The target was the copper-sensing transcriptional repressor CsoR from Bacillota.

Target sequence: MHQCEVRHKKRTADEQKKLVTRLKRIEGQVRGIQKMVEDDLYCPDILVQVSAVTSALNSFNKELLACHIRDCVATDIRQGKDESIDELVTVLQKLMK

Starting minibinder sequence: DEEERIERVADRFDPRDMQDALRRYLRRAVRIFRNRHQGGHHGSRRLIRPLRLFKKALKKKKKKASDKLKTFISFIIEIIEVLIDLLAA

All structures and outcomes below were computed, and none was confirmed by experiment.

## Round 1: P15D, L83M and L86I

The predicted effect of P15D, L83M and L86I on binding was strongly detrimental, and the starting design remained the template, the best design so far. Binder P15, in helix 2, had rested on target M96. In helix 4, L83 had grazed target I77, and L86 had packed against target A74, I77 and R78. The variant could not be placed reliably on the target. A charge beside the nonpolar M96 may have been costly, but the edits could not be separated.

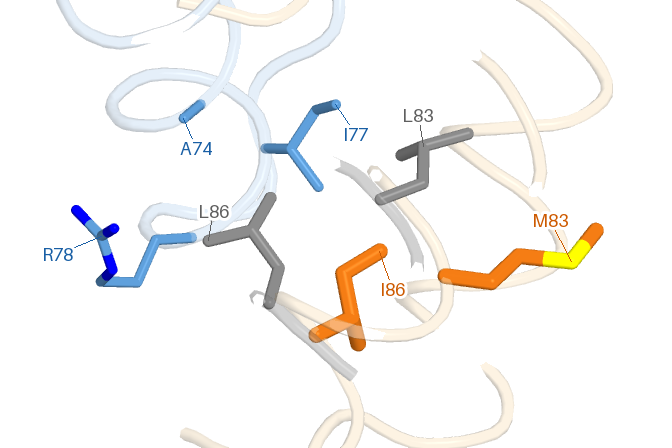
L86I and L83M overlaid on the template's pose near target A74, I77 and R78, with old side chains in gray, new ones in orange and target residues in blue. In every panel, a dashed line is a polar contact in that particular model; some don't hold up in repeat predictions, and the text doesn't count them.

## Round 2: L86V

The L86V variant was predicted to be neutral for binding and was not kept. The shorter valine still reached target A74 and R78 but no longer touched I77, suggesting that this part of helix 4 did not need the full length of leucine.

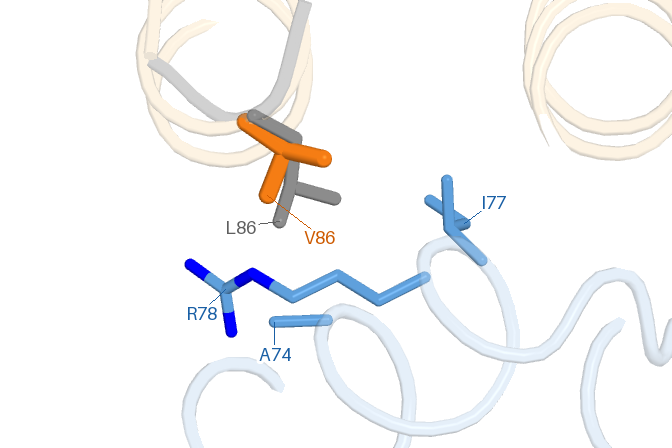
L86V beside target A74, I77 and R78.

## Round 3: L26E

The predicted affinity with L26E fell far below that of the template. Binder L26, in helix 2, had packed against target I85, and the variant had no dependable pose. Glutamate probably paid heavily for giving up water to sit against a hydrocarbon surface that offered no compensating charge.

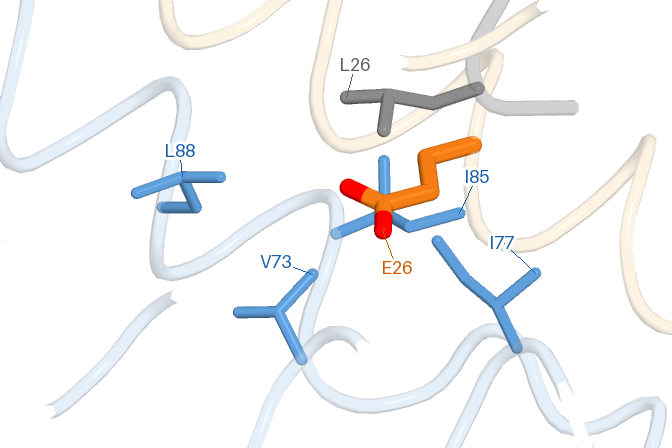
L26E overlaid on the template's pose, with target V73, I77, I85 and L88.

## Round 4: D85G

The modelled effect of D85G on binding was unfavorable, and the position of the binder became uncertain. Binder D85 had only brushed target R70, so lost contact explained little. Glycine may have loosened helix 4, or the aspartate may have attracted the arginine from a distance.

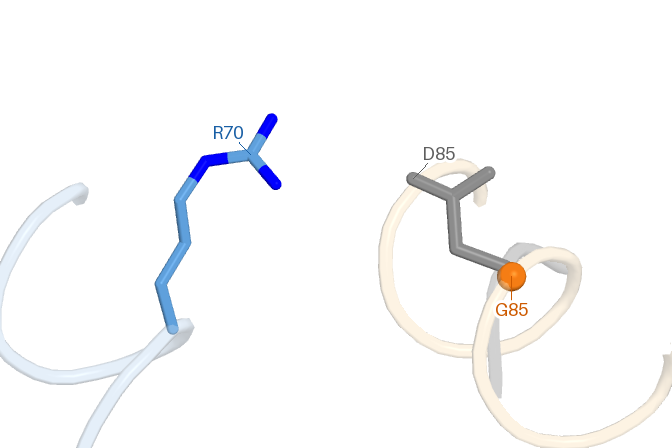
D85G overlaid on the template's pose, with target R70.

## Round 5: L22A, R23M and V30P

The variant carrying L22A, R23M and V30P was predicted to be severely destabilizing for binding and yielded no trustworthy complex. All three sites lay in helix 2. Binder L22 had lightly touched target L92, R23 had formed a salt bridge with target D86 while lying against V89, and V30 had contacted target I77, G80, K81 and D82. Proline, which lacks the backbone NH needed within a helix, was a plausible cause, although the trimmed leucine and lost charge could also have contributed.

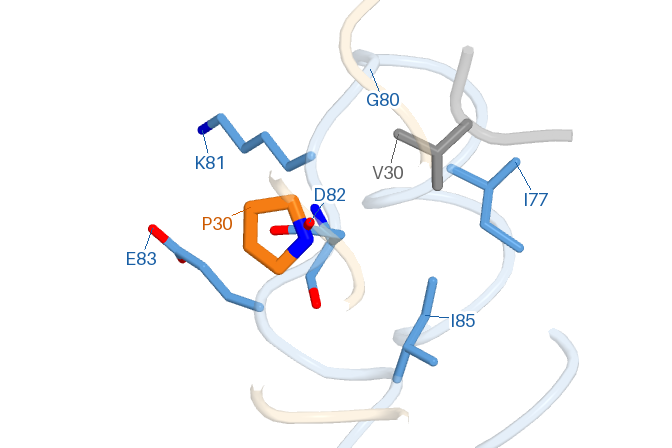
V30P overlaid on the template's pose, with target I77, G80, K81, D82 and I85.

## Round 6: R23E, V30A and F33Y

With R23E, V30A and F33Y, the expected affinity roughly equaled that of the template, which was retained. Binder E23 lost the salt bridge to target D86 but stayed against V89. A30 touched only target I77, and Y33 kept the phenylalanine's contacts with target I77 and R78.

Elsewhere, binder Q19 and I76 gained packing on target L92, and binder R27 on target I85. Binder Q19 lost its hydrogen bond to target Q93, and binder T71 parted from target K62. The salt bridge at position 23 thus appeared dispensable in this combination, though gains and losses may have canceled.

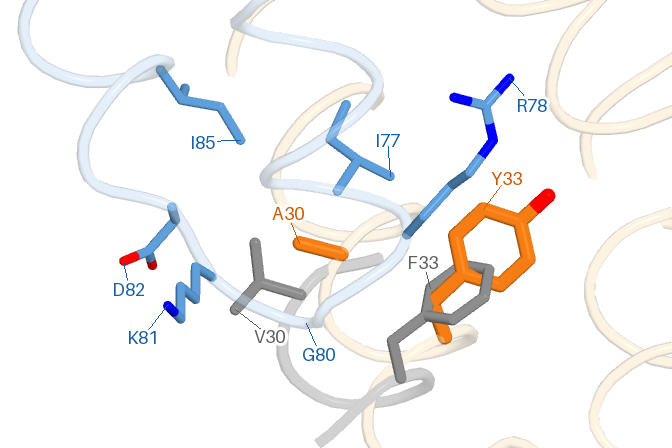
V30A and F33Y near target I77, R78, G80, K81 and D82.

## Round 7: R23W

The computed effect of R23W on binding was highly detrimental, leaving no well-defined pose. Arginine had paired with target D86 and lain along V89. Because glutamate had been tolerated here in round 6, losing the positive charge seemed an incomplete explanation. The broad, rigid indole may not have fitted where flexible side chains had.

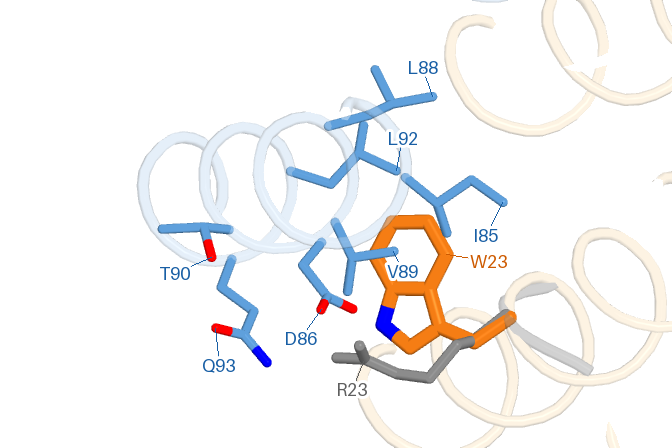
R23W overlaid on the template's pose, with target I85, D86, V89 and Q93.

## Round 8: H37S

The H37S variant was neutral for predicted binding and was set aside. Binder H37, in helix 2, had touched target Q79, whereas serine made no persistent contact. Binder E78 also lost its packing on target A66. Neither contact appeared to contribute much.

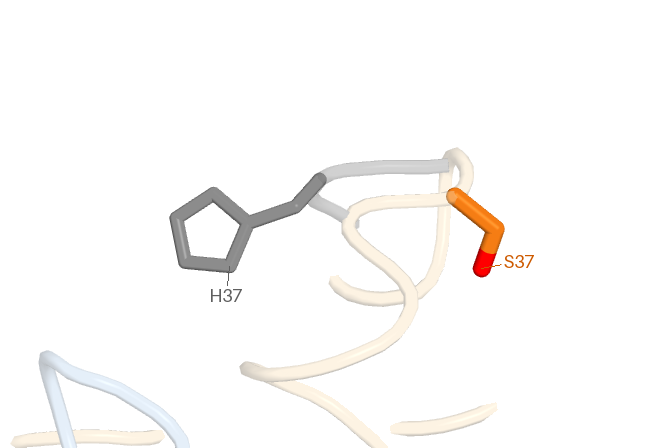
H37S, with the earlier binder overlaid on the new pose and no target residue near enough to be drawn.

## Round 9: L22N, R34L and F75N

The affinity predicted for L22N, R34L and F75N together trailed that of the template by a wide margin, and no reliable arrangement emerged. Binder L22 had skimmed target L92, and R34 had hydrogen-bonded to the backbone of target G80. Binder F75, in helix 4, had nestled among target K62, L65, L92 and L95. Small polar amides probably suited this leucine-rich surface poorly, and leucine could not replace the arginine's hydrogen bond, but the share of each edit was unknown.

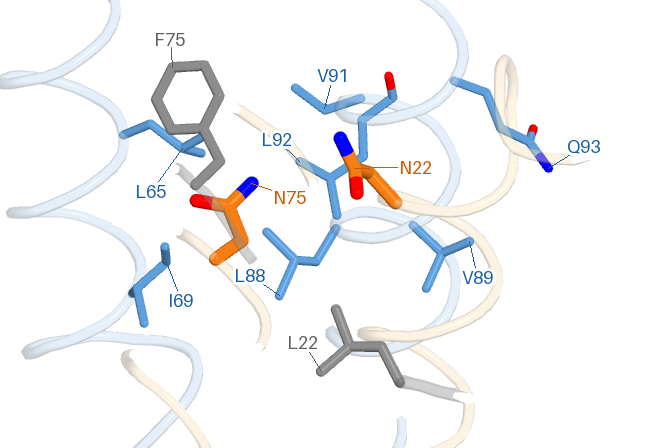
F75N and L22N overlaid on the template's pose, with target L65, I69, L88, V89 and L92.

## Round 10: Q19K, L22F and F33L

The combined effect of Q19K, L22F and F33L on modelled binding was detrimental. Binder Q19, in helix 2, had packed on target V89 and Q93 and hydrogen-bonded to the latter. L22 had lain at the edge of target L92, and F33 against target I77 and R78. The variant's pose was too uncertain to show whether the added charge, the added bulk or the lost ring mattered most.

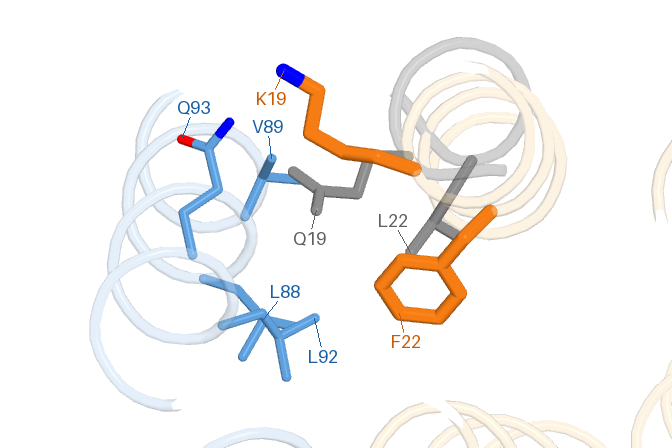
Q19K and L22F near target L88, V89, L92 and Q93.

## Round 11: R23G

The R23G variant was predicted to destabilize binding, and its placement was unreliable. Glycine removed both the salt bridge to target D86 and the packing on V89, which glutamate had preserved. Together with round 7, this suggested that position 23 needed a helix-compatible side chain able to reach V89 without crowding it.

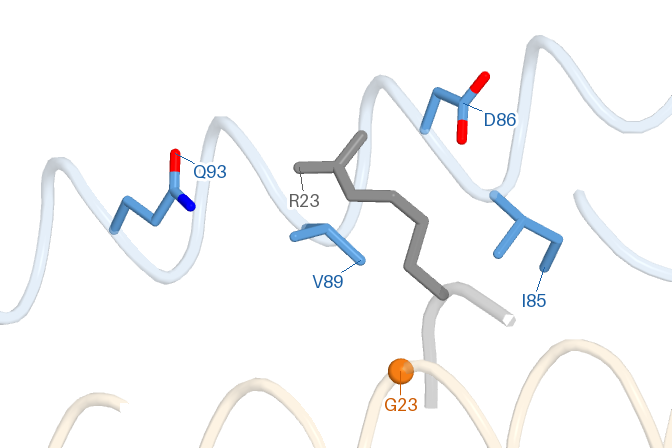
R23G near target I85, D86, V89 and Q93.

## Round 12: F33Y

With F33Y alone, the computed affinity was lower than that of the template. Tyrosine packed on target I77 and R78 just as phenylalanine had, so the contacts did not explain the loss. The hydroxyl may have been partly buried without a partner, a cost that the accompanying edits in round 6 could have offset or relieved.

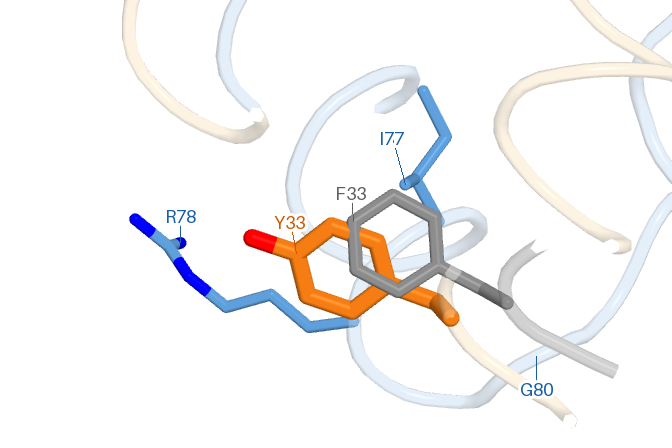
F33Y beside target I77, R78 and G80.

## Round 13: Q19Y

The predicted effect of Q19Y on binding was favorable, and the variant became the template. Tyrosine retained packing on target V89 and Q93, extended it to L92, and exchanged the hydrogen bond to Q93 for one to the backbone of L92. Binder T71 lost contact with target K62, and binder F72 with target L92. The ring's wider coverage of this largely nonpolar patch, with a partner for its hydroxyl, apparently outweighed those losses.

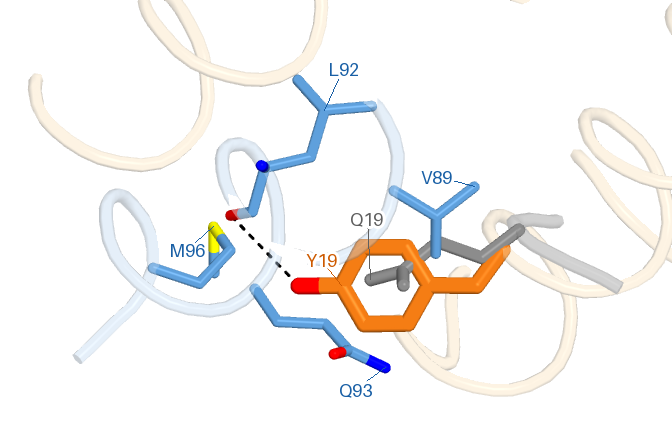
Q19Y beside target V89, L92, Q93 and M96.

## Round 14: Y19L, E78L and L86V

The variant with Y19L, E78L and L86V was about neutral for expected binding, so the Q19Y template stood. Binder L19 packed on target L92 and Q93 but lost V89 and the backbone hydrogen bond. L78 gave up the salt bridge to target R70, kept A66 and gained I69. V86 again contacted target A74 and R78 without I77. Binder L69 and F72 also gained contact with target M96 and L92, respectively, so new hydrophobic packing may have balanced the lost polar interactions.

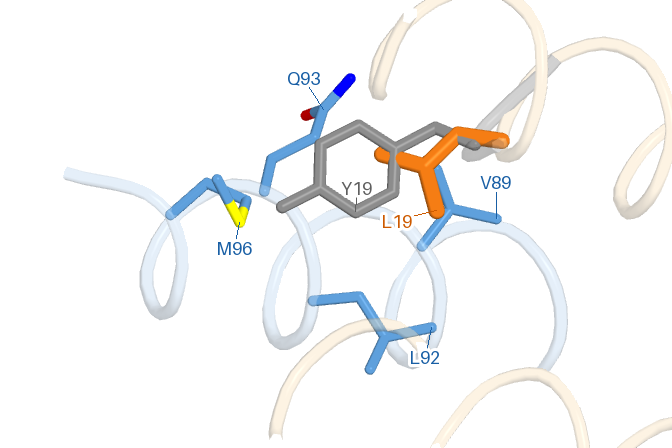
Y19L beside target V89, L92, Q93 and M96.

## Round 15: R27Y

The modelled affinity with R27Y trailed that of the template. Binder R27, in helix 2, had formed a salt bridge with target D86. Tyrosine instead hydrogen-bonded to D86 and packed on target D82 and I85. Binder V30 shifted from target G80, K81 and D82 to I85, and binder V82 gained target A66. The new packing apparently did not repay the lost charge pairing and the rearrangement around V30.

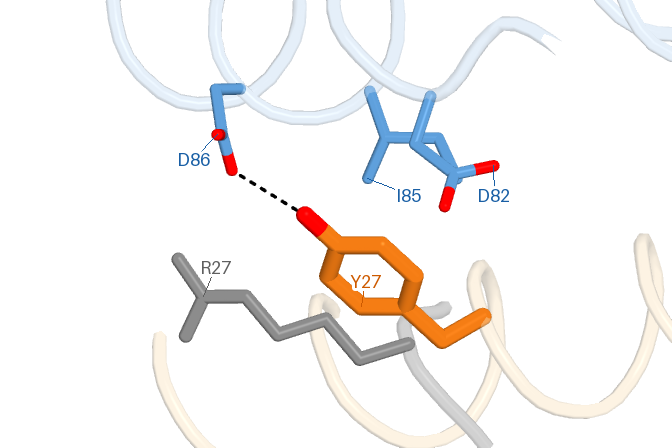
R27Y beside target D82, I85 and D86.

## Round 16: R27L

The effect of R27L on predicted binding was detrimental. Leucine packed on target D82 and I85 but offered D86 no polar partner. Binder V30 shifted as in round 15, while binder V82 and L86 gained target A66 and R70, respectively. Both uncharged replacements therefore suggested that, in this template, arginine better suited the acidic patch.

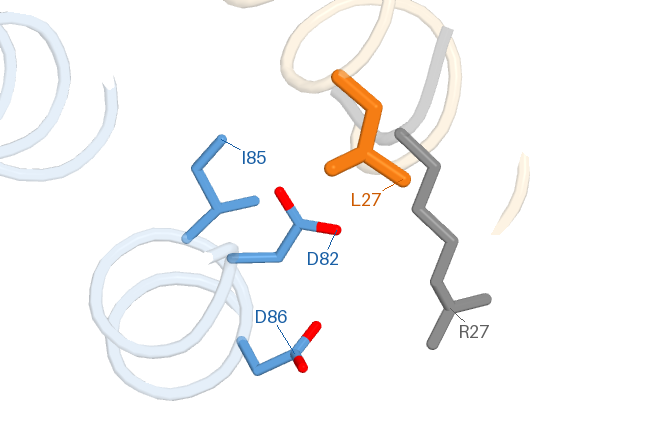
R27L beside target D82, I85 and D86.

## Round 17: Y19L, R27Y and F75Y

The variant combining Y19L, R27Y and F75Y was predicted to stabilize binding and became the template. Binder L19 and Y27 made the contacts seen in rounds 14 and 15, and V30 again moved to target I85. Binder F75 had packed on target L65 and L92, whereas Y75 hydrogen-bonded to target N58 and N61 and packed on N61, K62, L65 and L95. Binder F33 also gained target V73, and binder K68 packed on target K97.

F75Y was an appealing explanation, since it kept a ring against leucines while its hydroxyl found asparagine partners, and R27Y alone had been unfavorable. It was never tested alone, however, so the gain could be assigned only to the combination.

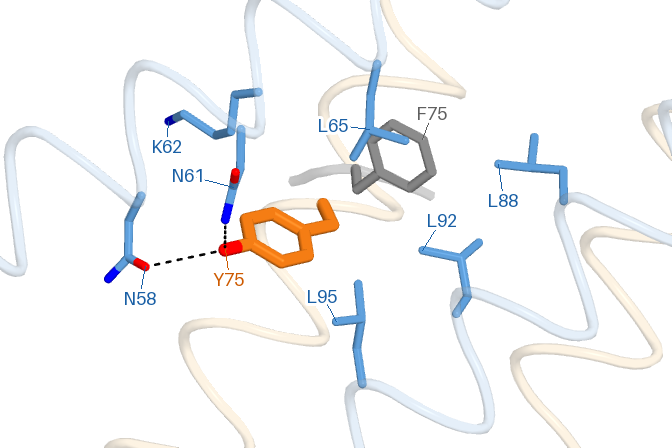
F75Y among target N58, N61, K62, L65, L92 and L95.

## Round 18: V30A

The affinity computed for V30A exceeded that of the template, and the edit was carried forward. Valine had packed on target I85, whereas alanine sat against I77. Binder R34 gained a hydrogen bond to the backbone of target I77, and binder F33 lost contact with that residue. The smaller, helix-favoring alanine may have let helix 2 settle more comfortably. In round 6, any such benefit could have been masked by the other edits or absent in that earlier template.

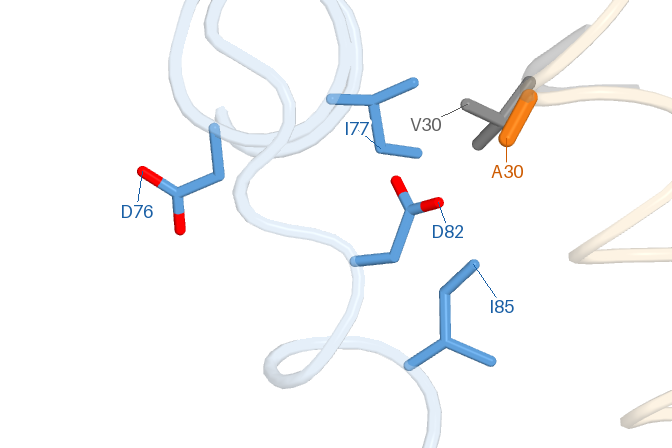
V30A near target D76, I77, D82 and I85.

## Round 19: I76L

The I76L variant was essentially neutral for predicted binding and was not adopted. Binder I76, in helix 4, had made no stable contact, and leucine only just reached target L92, apparently too lightly to matter.

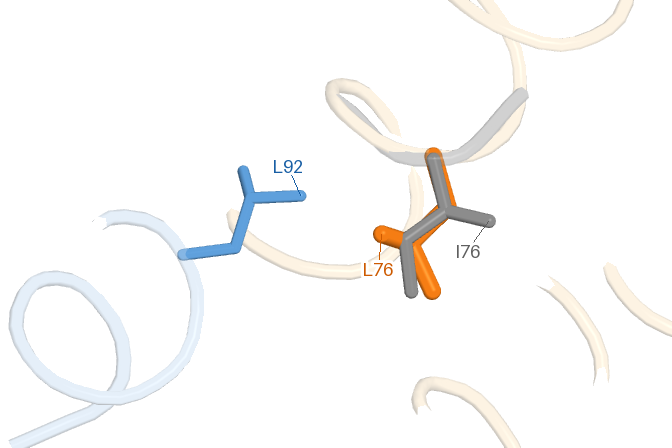
I76L near target L92.

## Final design and target preferences

The best design came from round 18 and differed from the start by Q19L, R27Y, V30A and F75Y. It was predicted to bind far better than the starting design, with a confidently modelled interface.

Final sequence: DEEERIERVADRFDPRDMLDALRRYLYRAARIFRNRHQGGHHGSRRLIRPLRLFKKALKKKKKKASDKLKTFISYIIEIIEVLIDLLAA

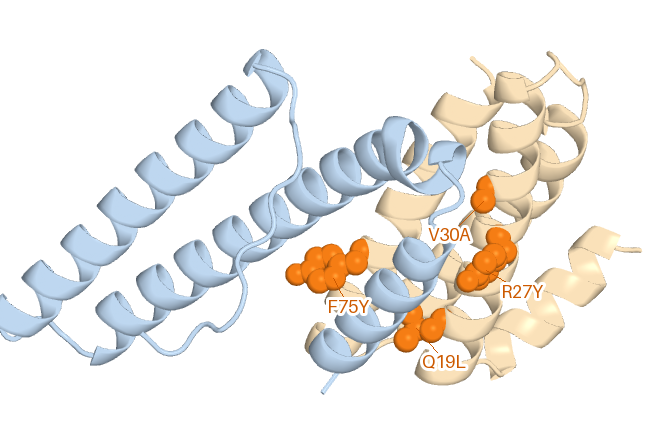
The final complex, with the target in pale blue, the binder in pale orange and side chains that differ from the start as orange spheres.

The predictions favored hydrophobic packing from helices 2 and 4, bordered by polar groups with partners. Binder L26 lay on target I85, and binder P15, L69 and F72 covered target M96, with K68 hydrogen-bonding to the backbone nearby. Binder I79 and V82 met target I69, and binder F33 and L86 met target V73. Several of these positions were never varied, so their roles rested on contacts alone.

Position 19 favored a large side chain against target L92, either tyrosine or, in combination, leucine. Position 75 suited an aromatic ring against target L65 and L95, with tyrosine also reaching N58 and N61. Near target D82 and D86, the preferred design kept binder R23 and R34, while tyrosine displaced arginine at 27 successfully only alongside other edits. Position 30 favored alanine against target I77, and positions 37, 76 and 86 tolerated modest changes.

The predictions disfavored a charge at 26, tryptophan at 23, glycine at 23 or 85, leucine at 27 and tyrosine alone at 33. With less certainty, because they appeared only in combinations, they also argued against proline within helix 2 and small polar residues facing the target's leucines.